# Swapping side chains on a nanobody against a pyridoxamine 5'-phosphate oxidase domain

The target is a pyridoxamine 5'-phosphate oxidase N-terminal domain-containing protein from the Terrabacteria group.

Target sequence: MTPKISRPKFPKGYVDNPTSEVPWEYVEKRLTDSMNYWLCTVRPNGVPHVIPRWGVFMDGKFYYDGSPETRHARNLEQNPNVSLHLESGSEAIILDGTSQAASKPEPELAQRLAEAYRVKYESQGYAPKPDQWDEGGLYVFTPRQCLAWTVFFENPTKFTFES

Starting nanobody, with both chains numbered sequentially: QVQLVESGGGLVQAGGSLRLSCAASGRPVSSLDMGWFRQAPGKEREFVAAIDKIEGDTYYADSVKGRFTISRDNAKNTVYLQMNSLKPEDTAVYYCAATSPPGVNPRNPKSFNYWGQGTQVTVSS

Predicted structure:
């Protein structure tokens, strides 16, 4: 399902006359193909925590490995809001949404996740089996909105995933 | 490809100390999350300790907290397990393990893709 498309709201004089939009197909491919994803959580004292993660974008969500003992996971206990962005600021993809520990995936989902990880990361020595997440350790980021551009003054685009 | 070779095991009396080493090749240990697991006869492999690559955070099984210390030496591409105040219950084959993705569950052996052959530790009473 394609998310709703609109323009980001800017102060007057920032981007007055954009000429095009970034297509969702482009954003989805970037999210699927990227090797690293930068995730920002909020510590209990309000200080940001930003780290890179590996994972797979699939079915409109980002799945990643985690542990309840990490700072990232402990931050989610108090505040599930997460910002996720890719590497480039010039051709930007920036997501806001929430993350949580996922329940054990159903067998079909576990198979699809394992295959997606294998295709992406096997050459770097990571190819989890479908039973990888039987005892937990799977996290899911659910996007609410995305900001994207390839030329900031021409095509800044907002995607909204809520119905 | 990563290869891991453990050393430093042996026979020691209760209350004694050993230092296990895990020499890695193929990739720098600084690029890997590293862990130690152990398996006693007739038991499942259990978590002992881990160190993550990004922040250097360490994790320990409750049964070894305060007695065991995991550390790494990037220049020697080696991870250590310093084992103090050893007990007969620590008798096991100790395995070094490694994995590439950051932030995996360090207590789950399925998180780890690379394993050494193991080194025997025997603690006599």
């Amino acid at each position: 399902m394609t998310p709703k498309i609109s323009r980001p709201k800017f102060p007057k004089g920032y981007v007055d006359n954009p000429t095009s939009e970034v297509p969702w197909e482009y954003v989805e491919k970037r999210l699927t193909d990227s090797m690293n994803y930068w995730l920002c959580t909020v510590r209990p004292n309000g200080v940001p925590h930003v780290i890179p993660r590996w994972g797979v974008f699939m079915d409109g969500k980002f799945y990643y490995d985690g542990s309840p003992e990490t700072r990232h996971a402990r931050n989610l206990e108090q505040n599930p809001n997460v910002s996720l962005h890719l590497e480039s600021g010039s051709e930007a993809i920036i997501l806001d949404g929430t993350s949580q520990a996922a329940s054990k995936p159903e067998p079909e989902l576990a198979q699809r996740l394992a295959e997606a990880y294998r295709v992406k990361y096997e050459s770097q020595g990571y190819a989890p089996k479908p039973d990888q997440w039987d005892e937990g350790g799977l996290y899911v980021f659910t996007p609410r909105q995305c900001l994207a551009w390839t030329v900031f003054f021409e095509n800044p685009t907002k995607f909204t995933f809520e119905s | 490809q990563v290869q891991l070779v453990e050393s430093g095991g042996g026979l020691v009396q209760a209350g004694g100390s050993l230092r296990l080493s895990c020499a890695a090749s193929g990739r720098p240990v600084s690029s890997l999350d590293m862990g130690w697991f152990r398996q006693a006869p007739g038991k499942e492999r259990e978590f002992v300790a881990a160190i993550d690559k990004i922040e250097g955070d360490t994790y320990y099984a409750d049964s070894v907290k305060g007695r065991f210390t995991i550390s790494r030496d990037n220049a020697k591409n080696t991870v250590y397990l310093q084992m103090n105040s050893l007990k007969p219950e620590d008798t096991a084959v100790y395995y070094c393990a490694a994995t590439s993705p950051p932030g995996v569950n360090p207590r789950n052996p399925k998180s780890f893709n690379y394993w050494g052959q193991g080194t025997q530790v025997t603690v006599s009473s």

Every structure and every binding outcome below is computed, not measured.

## Step 1: E55R

E55 sits in CDR2, the nanobody's second binding loop, where its acidic side chain hydrogen-bonds to the target's H49. The swap puts a long, positively charged arginine there.

Seemingly, the E55R variant's predicted affinity for the target is far lower than that of the starting design, so the reference stays as it is. The model finds no placement for R55 that it trusts, which leaves no new contacts to read. A likely reason is the reversal of charge beside H49, where an acid had a partner.

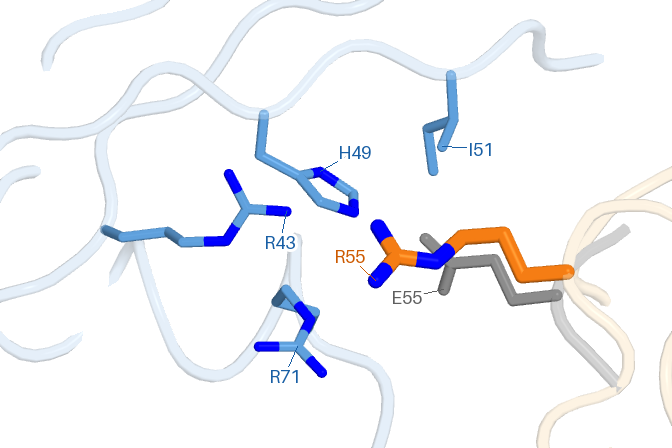
E55R in close-up, with the old side chain in gray, the new one in orange and the target's R43, H49, I51 and R71 in blue. In every panel, a dashed line is a polar contact in that particular model; the discussion ignores those that don't recur across predictions.

## Step 2: R27I/G103R/Y114Q

Three swaps come together. R27, in CDR1, lightly touches the target's Q124. G103, in CDR3, the long third loop, makes a hydrogen bond from its own backbone to the target's R53. Y114, near the end of CDR3, brushes Q124 and G125.

What R27I/G103R/Y114Q produces, where the target is concerned, is much weaker predicted binding. The reference is unchanged. None of the three new side chains gets a reliable position, so the loss can't be pinned on one of them. G103R is a plausible contributor, since it replaces the smallest residue with a bulky one close to R53.

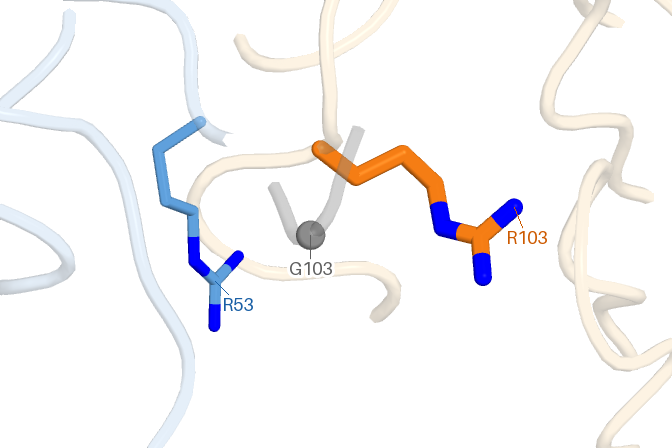
G103R laid onto the earlier design's pose, beside the target's R53.

## Step 3: P106Y

P106 is in the middle of CDR3 and only grazes the target's S67. The swap trades its compact ring for a larger, aromatic one with a hydroxyl group.

Against the reference, P106Y likely wins on binding, and by a wide margin. It is carried forward. Y106 itself makes only light contact, with the target's S67 and T70. Elsewhere, the nanobody's N105 now rests against G137 and S111 hydrogen-bonds to Q132, while V104 loses its contact with D65. The larger side chain probably offers more surface to the target, but these modest changes don't fully explain so large a predicted gain.

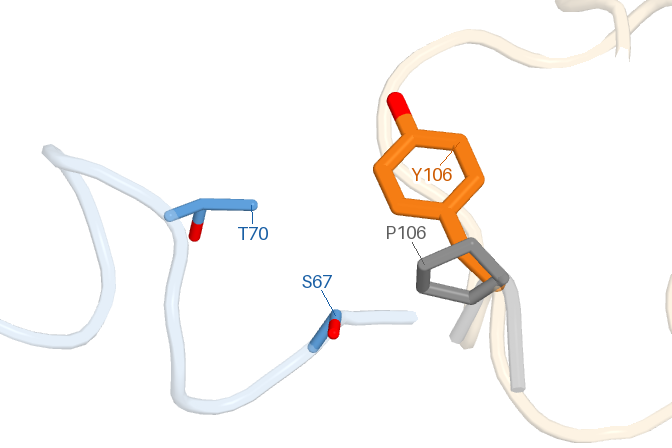
P106Y in close-up, with the target's S67 and T70.

## Step 4: S100G/N113F/Y114F

All three positions are in CDR3. In the reference, S100 lies against the target's W54 and its side chain hydrogen-bonds to the backbone of Q124. N113 hydrogen-bonds to the backbone of G125 and touches G125 and Y126. Y114 brushes Q124 and G125.

Seemingly, the S100G/N113F/Y114F variant's predicted affinity for the target is about the same as the reference's. The swaps are not kept. G100 loses the hydrogen bond and most of the contact with W54. F113 gives up its hydrogen bond too, but reaches Y126, A127 and P128, and F114 sits against G125. R27 also gains a hydrogen bond to the backbone of Q124, and G103's backbone gains one to R53. The losses and gains may roughly cancel.

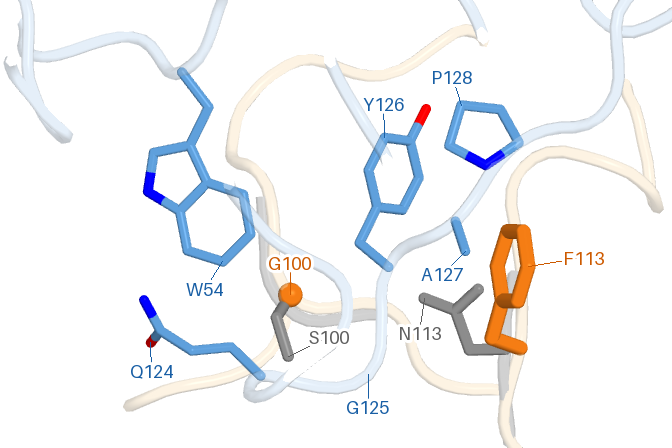
S100G and N113F in close-up, with the target's W54, Q124, G125, Y126, A127 and P128.

## Step 5: T99V/N105Y/N113S

These swaps are also in CDR3. T99 makes slight contact with the target's Y126. N105 rests against G137. N113 hydrogen-bonds to the backbone of G125 and touches G125 and Y126.

What T99V/N105Y/N113S produces, where the target is concerned, is tighter predicted binding. All three swaps join P106Y in the reference. Y105 now covers the target's S67, P68, G136 and G137, and V99 sits more firmly against Y126. S113 keeps the hydrogen bond to G125 but loses the other contacts, and S111 loses its hydrogen bond to Q132. Y105's broad aromatic ring probably helps, though the three swaps are never separated.

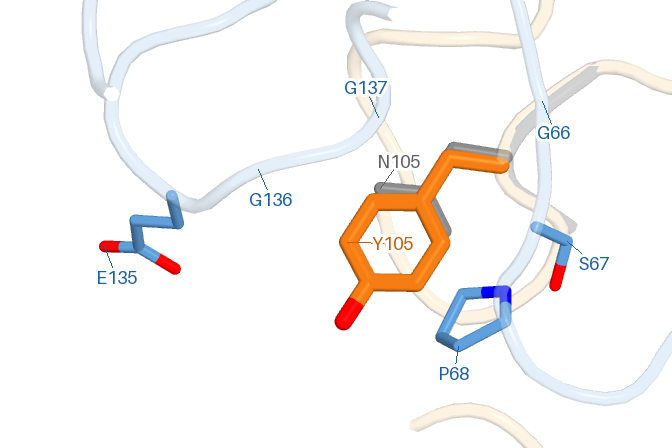
N105Y in close-up, with the target's G66, S67, P68, E135, G136 and G137.

## Step 6: S111D

S111, toward the end of CDR3, lightly touches the target's Y126 and Q132. The swap exchanges its small, neutral side chain for a negatively charged one.

Against the reference, S111D likely loses on binding, and heavily. S111 stays. The model can't place D111 with any certainty. Because this swap is tested alone, the predicted loss belongs to it. The added negative charge may be unwelcome near the target's own acid, D131, which the neighboring K110 engages.

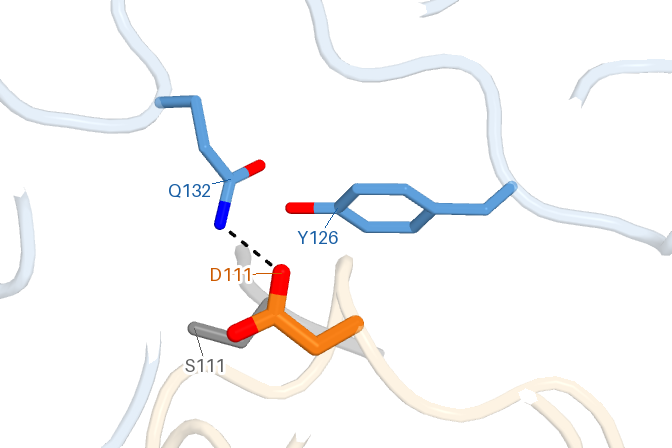
S111D in close-up, with the target's Y126 and Q132.

## Step 7: I54T/S100G/R107A

I54, in CDR2, rests against the target's P52. In CDR3, S100 contacts W54 and hydrogen-bonds to the backbone of Q124, while R107 forms a salt bridge, a pairing of opposite charges, with E69.

Seemingly, the I54T/S100G/R107A variant's predicted affinity for the target is far lower than the reference's. Nothing is carried forward. T54 and G100 keep only slight contacts, and A107 has no lasting one. E55 also loses its packing against H49. P102 and V104 gain backbone hydrogen bonds to R53 and S67, and V104 meets Y126, but this evidently doesn't compensate. Losing the charge pair with E69 is a likely part of the cost, though the swaps come as a group.

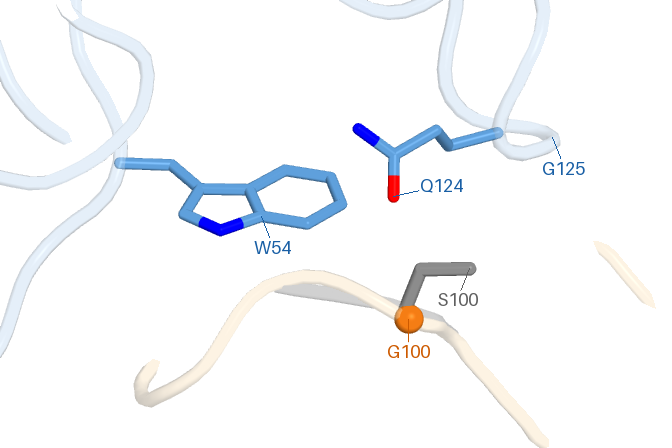
S100G in close-up, with the target's W54, Q124 and G125.

## Step 8: S100P/Y105D/R107E

S100 has the same contacts with W54 and Q124 as before. Y105 lies across the target's S67, P68, G136 and G137. R107 holds its salt bridge with E69.

What S100P/Y105D/R107E produces, where the target is concerned, is much weaker predicted binding. The reference remains. No new side chain has a position worth trusting. R107E places a negative charge where the target already has one, E69, so repulsion is a reasonable suspicion. Y105D also removes an aromatic ring, and the step can't divide the blame.

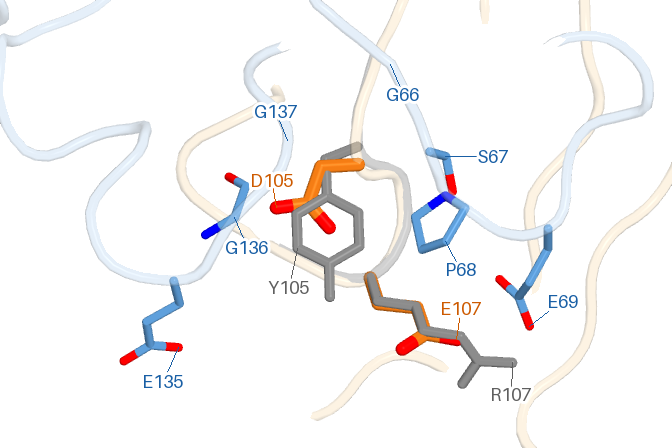
Y105D and R107E laid onto the earlier design's pose, with the target's G66, S67, P68, E69, E135, G136 and G137.

## Step 9: Y59S/P101V/Y114M

Y59, in CDR2, rests against the target's E69 and T70. P101, in CDR3, fits against W54 and Y126. Y114 brushes Q124 and G125.

Against the reference, Y59S/P101V/Y114M likely loses on binding by a wide margin. The swaps are dropped. V101 still meets both W54 and Y126. S59, however, only skims E69, and M114 keeps just a slight touch on G125. The smaller serine gives up contact surface, which may matter, but the visible losses look small for so large a predicted drop.

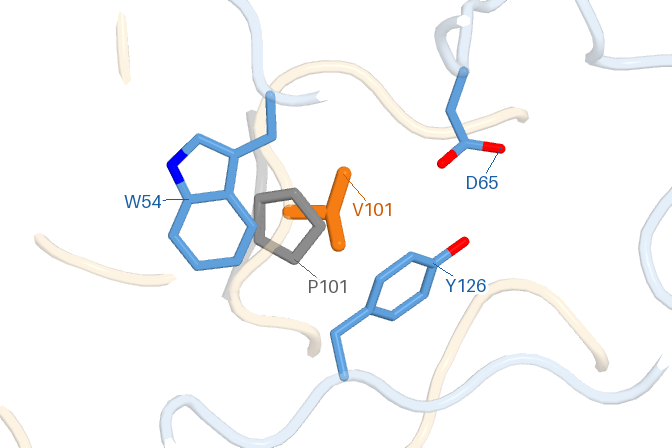
P101V in close-up, with the target's W54, D65 and Y126.

## Step 10: V99L/G103W/V104L

Three neighbors in CDR3 grow larger. V99 sits against the target's Y126. G103 lies close to R53, D65, G66 and S67, and V104 lightly touches D65, G66, S67 and Y126.

Seemingly, the V99L/G103W/V104L variant's predicted affinity for the target is far lower than the reference's, which therefore stands. The model doesn't commit to a location for any of the three. Crowding is the likely problem, above all at G103, where a hydrogen atom gives way to a large double ring. The individual shares remain unknown.

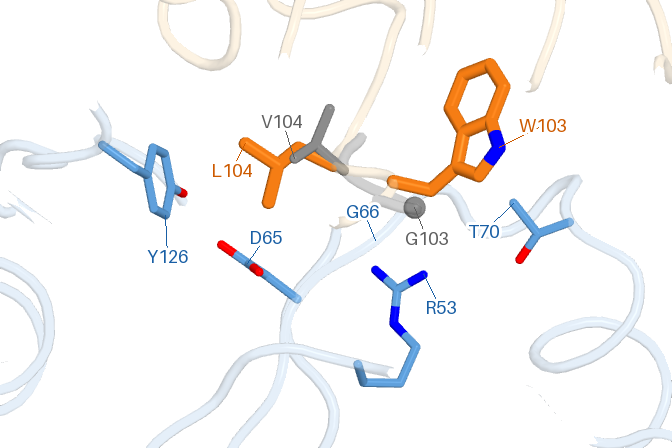
G103W and V104L in close-up, with the target's R53, D65, G66, T70 and Y126.

## Step 11: G103R/V104T/S111G

G103 and V104 have the same light contacts as in the previous step, around the target's R53, D65, G66 and S67, with V104 also reaching Y126. S111 grazes Y126 and Q132.

What G103R/V104T/S111G produces, where the target is concerned, is much weaker predicted binding. The reference doesn't move. Again, the new residues have no dependable placement. Bulk at position 103 may be the trouble, as it would be for tryptophan, but the other two swaps could contribute.

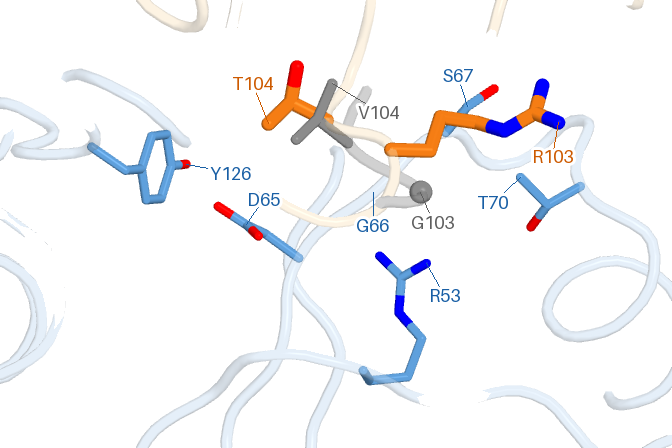
G103R and V104T in close-up, with the target's R53, D65, G66, S67, T70 and Y126.

## Step 12: S100M

S100 appears alone this time. It touches the target's W54 and hydrogen-bonds to the backbone of Q124. Methionine is longer, flexible and mostly nonpolar.

Against the reference, S100M likely ties on binding, or nearly so. Serine stays in place. M100 still rests against W54 but no longer hydrogen-bonds to Q124. Extra nonpolar surface may make up for the lost polar contact.

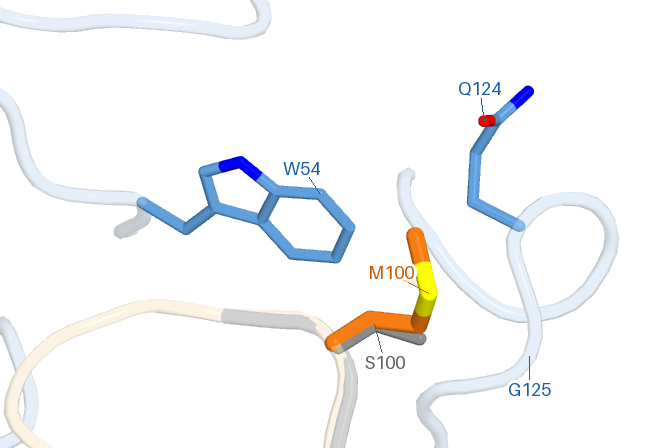
S100M in close-up, with the target's W54, Q124 and G125.

## Step 13: S100P/P101A/Y106F

S100 contacts W54 and the backbone of Q124, P101 meets W54 and Y126, and Y106 lies against S67. The last swap removes only the tyrosine's hydroxyl group.

Seemingly, the S100P/P101A/Y106F variant's predicted affinity for the target is higher than the reference's. All three swaps are carried forward. P100 touches W54 and G125, and A101 keeps both of its predecessor's partners. F106 contacts S67 and E69, and its backbone hydrogen-bonds to S67. P102 now leans on R53 as well, while V104 gains a backbone hydrogen bond to S67 and contact with Y126. The nonpolar surface at 100 and 106 probably suits this patch, but no single swap can claim the gain.

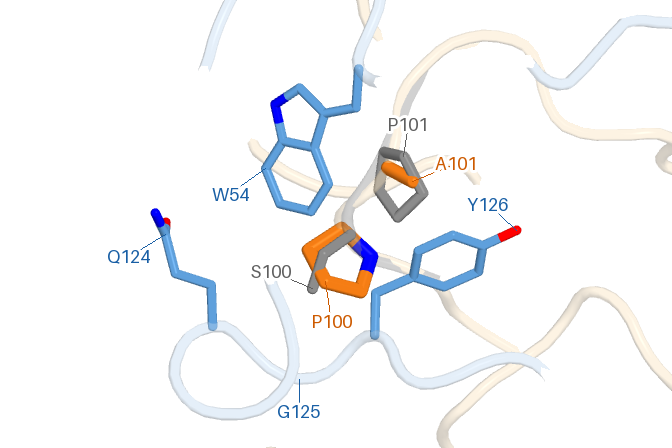
S100P and P101A in close-up, with the target's W54, Q124, G125 and Y126.

## Step 14: K110R

K110, in CDR3, touches the target's D131 and Q132 and forms a salt bridge with D131. Arginine is also positively charged.

What K110R produces, where the target is concerned, is practically unaltered predicted binding. Lysine stays. R110 reproduces every listed contact, including the salt bridge, so the positive charge is probably what counts here.

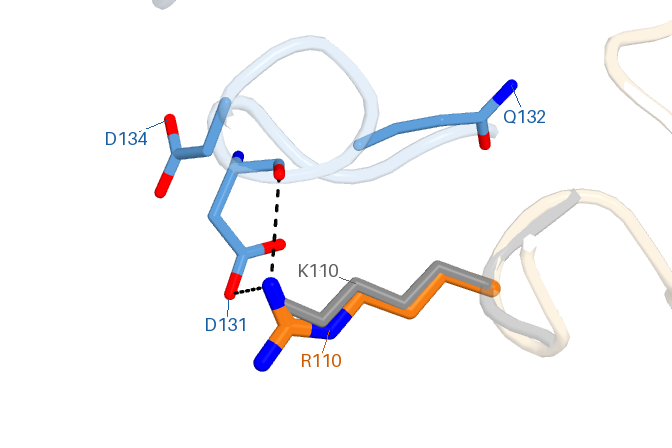
K110R in close-up, with the target's D131, Q132 and D134.

## Step 15: P100L/F106E/S111L

P100 rests against W54 and G125. F106 contacts S67 and E69, with a backbone hydrogen bond to S67. S111 lightly touches Y126 and Q132.

Against the reference, P100L/F106E/S111L likely loses on binding, and by a lot. The reference is kept. No replacement settles into a credible position. F106E sets an acid near the target's E69, so like charges may repel, though the other swaps are not cleared.

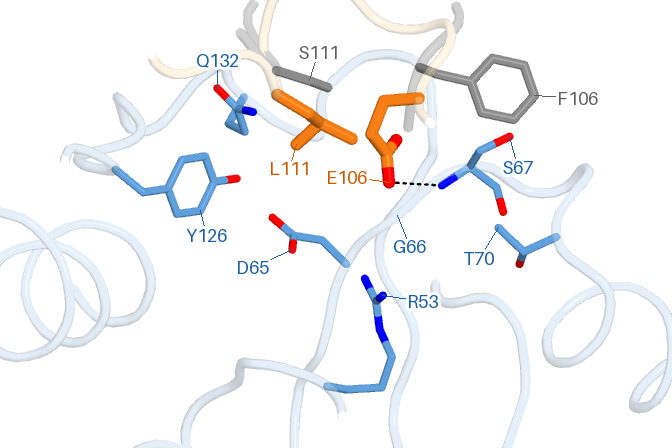
F106E and S111L in close-up, with the target's R53, D65, G66, S67, T70, Y126 and Q132.

## Step 16: P100R/P102V/S113Y

P100 touches W54 and G125, P102 rests against R53 and W54, and S113 hydrogen-bonds to the backbone of G125.

Seemingly, the P100R/P102V/S113Y variant's predicted affinity for the target is lower than the reference's. The swaps are not adopted. Yet the new residues are busy: R100 hydrogen-bonds to Q124's backbone and side chain, V102 reaches P52, R53 and W54, and Y113 contacts G125, Y126 and A127. Meanwhile R27, G103 and V104 lose contacts with Q124, G66 and Y126. Those losses may outweigh the local gains, but the contacts don't settle it.

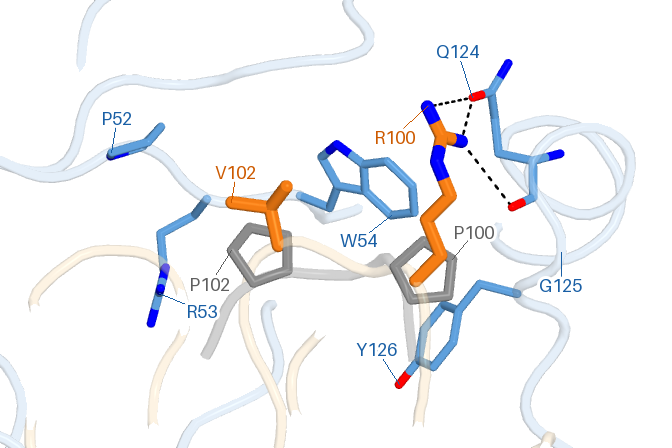
P100R and P102V in close-up, with the target's P52, R53, W54, Q124, G125 and Y126.

## The best design

The reference from step 13 is the overall best, with far stronger predicted binding than the start. It carries T99V/S100P/P101A/N105Y/P106F/N113S.

Final nanobody: QVQLVESGGGLVQAGGSLRLSCAASGRPVSSLDMGWFRQAPGKEREFVAAIDKIEGDTYYADSVKGRFTISRDNAKNTVYLQMNSLKPEDTAVYYCAAVPAPGVYFRNPKSFSYWGQGTQVTVSS

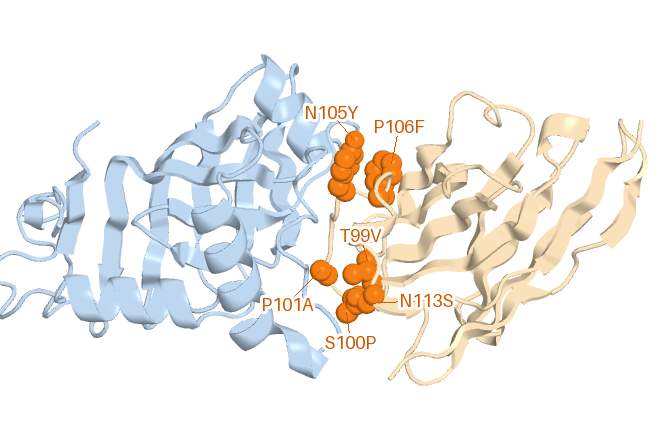
The whole final complex, with the target in pale blue, the nanobody in pale orange and the side chains that differ from the start as orange spheres.

## What this target wants from a binder

The predictions favor a CDR3 that carries most of the interface, supported by CDR2. The clearest lesson is at position 106: replacing proline with tyrosine gives a large predicted gain by itself. Phenylalanine also does well there, as part of a group, while glutamate appears in a group that fares far worse. An aromatic ring at 105 looks useful too, spread over the target's S67, P68, G136 and G137, although its swap never stands alone.

Charge should complement the target. At 110, lysine and arginine do equally well opposite D131. At 107, arginine pairs with E69, and both groups that remove it fare far worse. At 55, the acid beside H49 is worth keeping, since arginine alone is predicted to be very costly.

Near W54 and Y126, positions 99 to 101 favor compact, largely nonpolar residues: valine, proline and alanine in the final design. Position 100 is fairly tolerant, as methionine matches serine there even without the hydrogen bond to Q124. At 113, a small serine that bonds to G125's backbone is enough.

The main things to avoid are bulk at G103, where every group with arginine or tryptophan fares far worse, and a negative charge at 111, where aspartate alone is predicted to do severe harm. Adding contacts is no guarantee either: the last group of swaps makes several new ones and is still predicted to bind less tightly.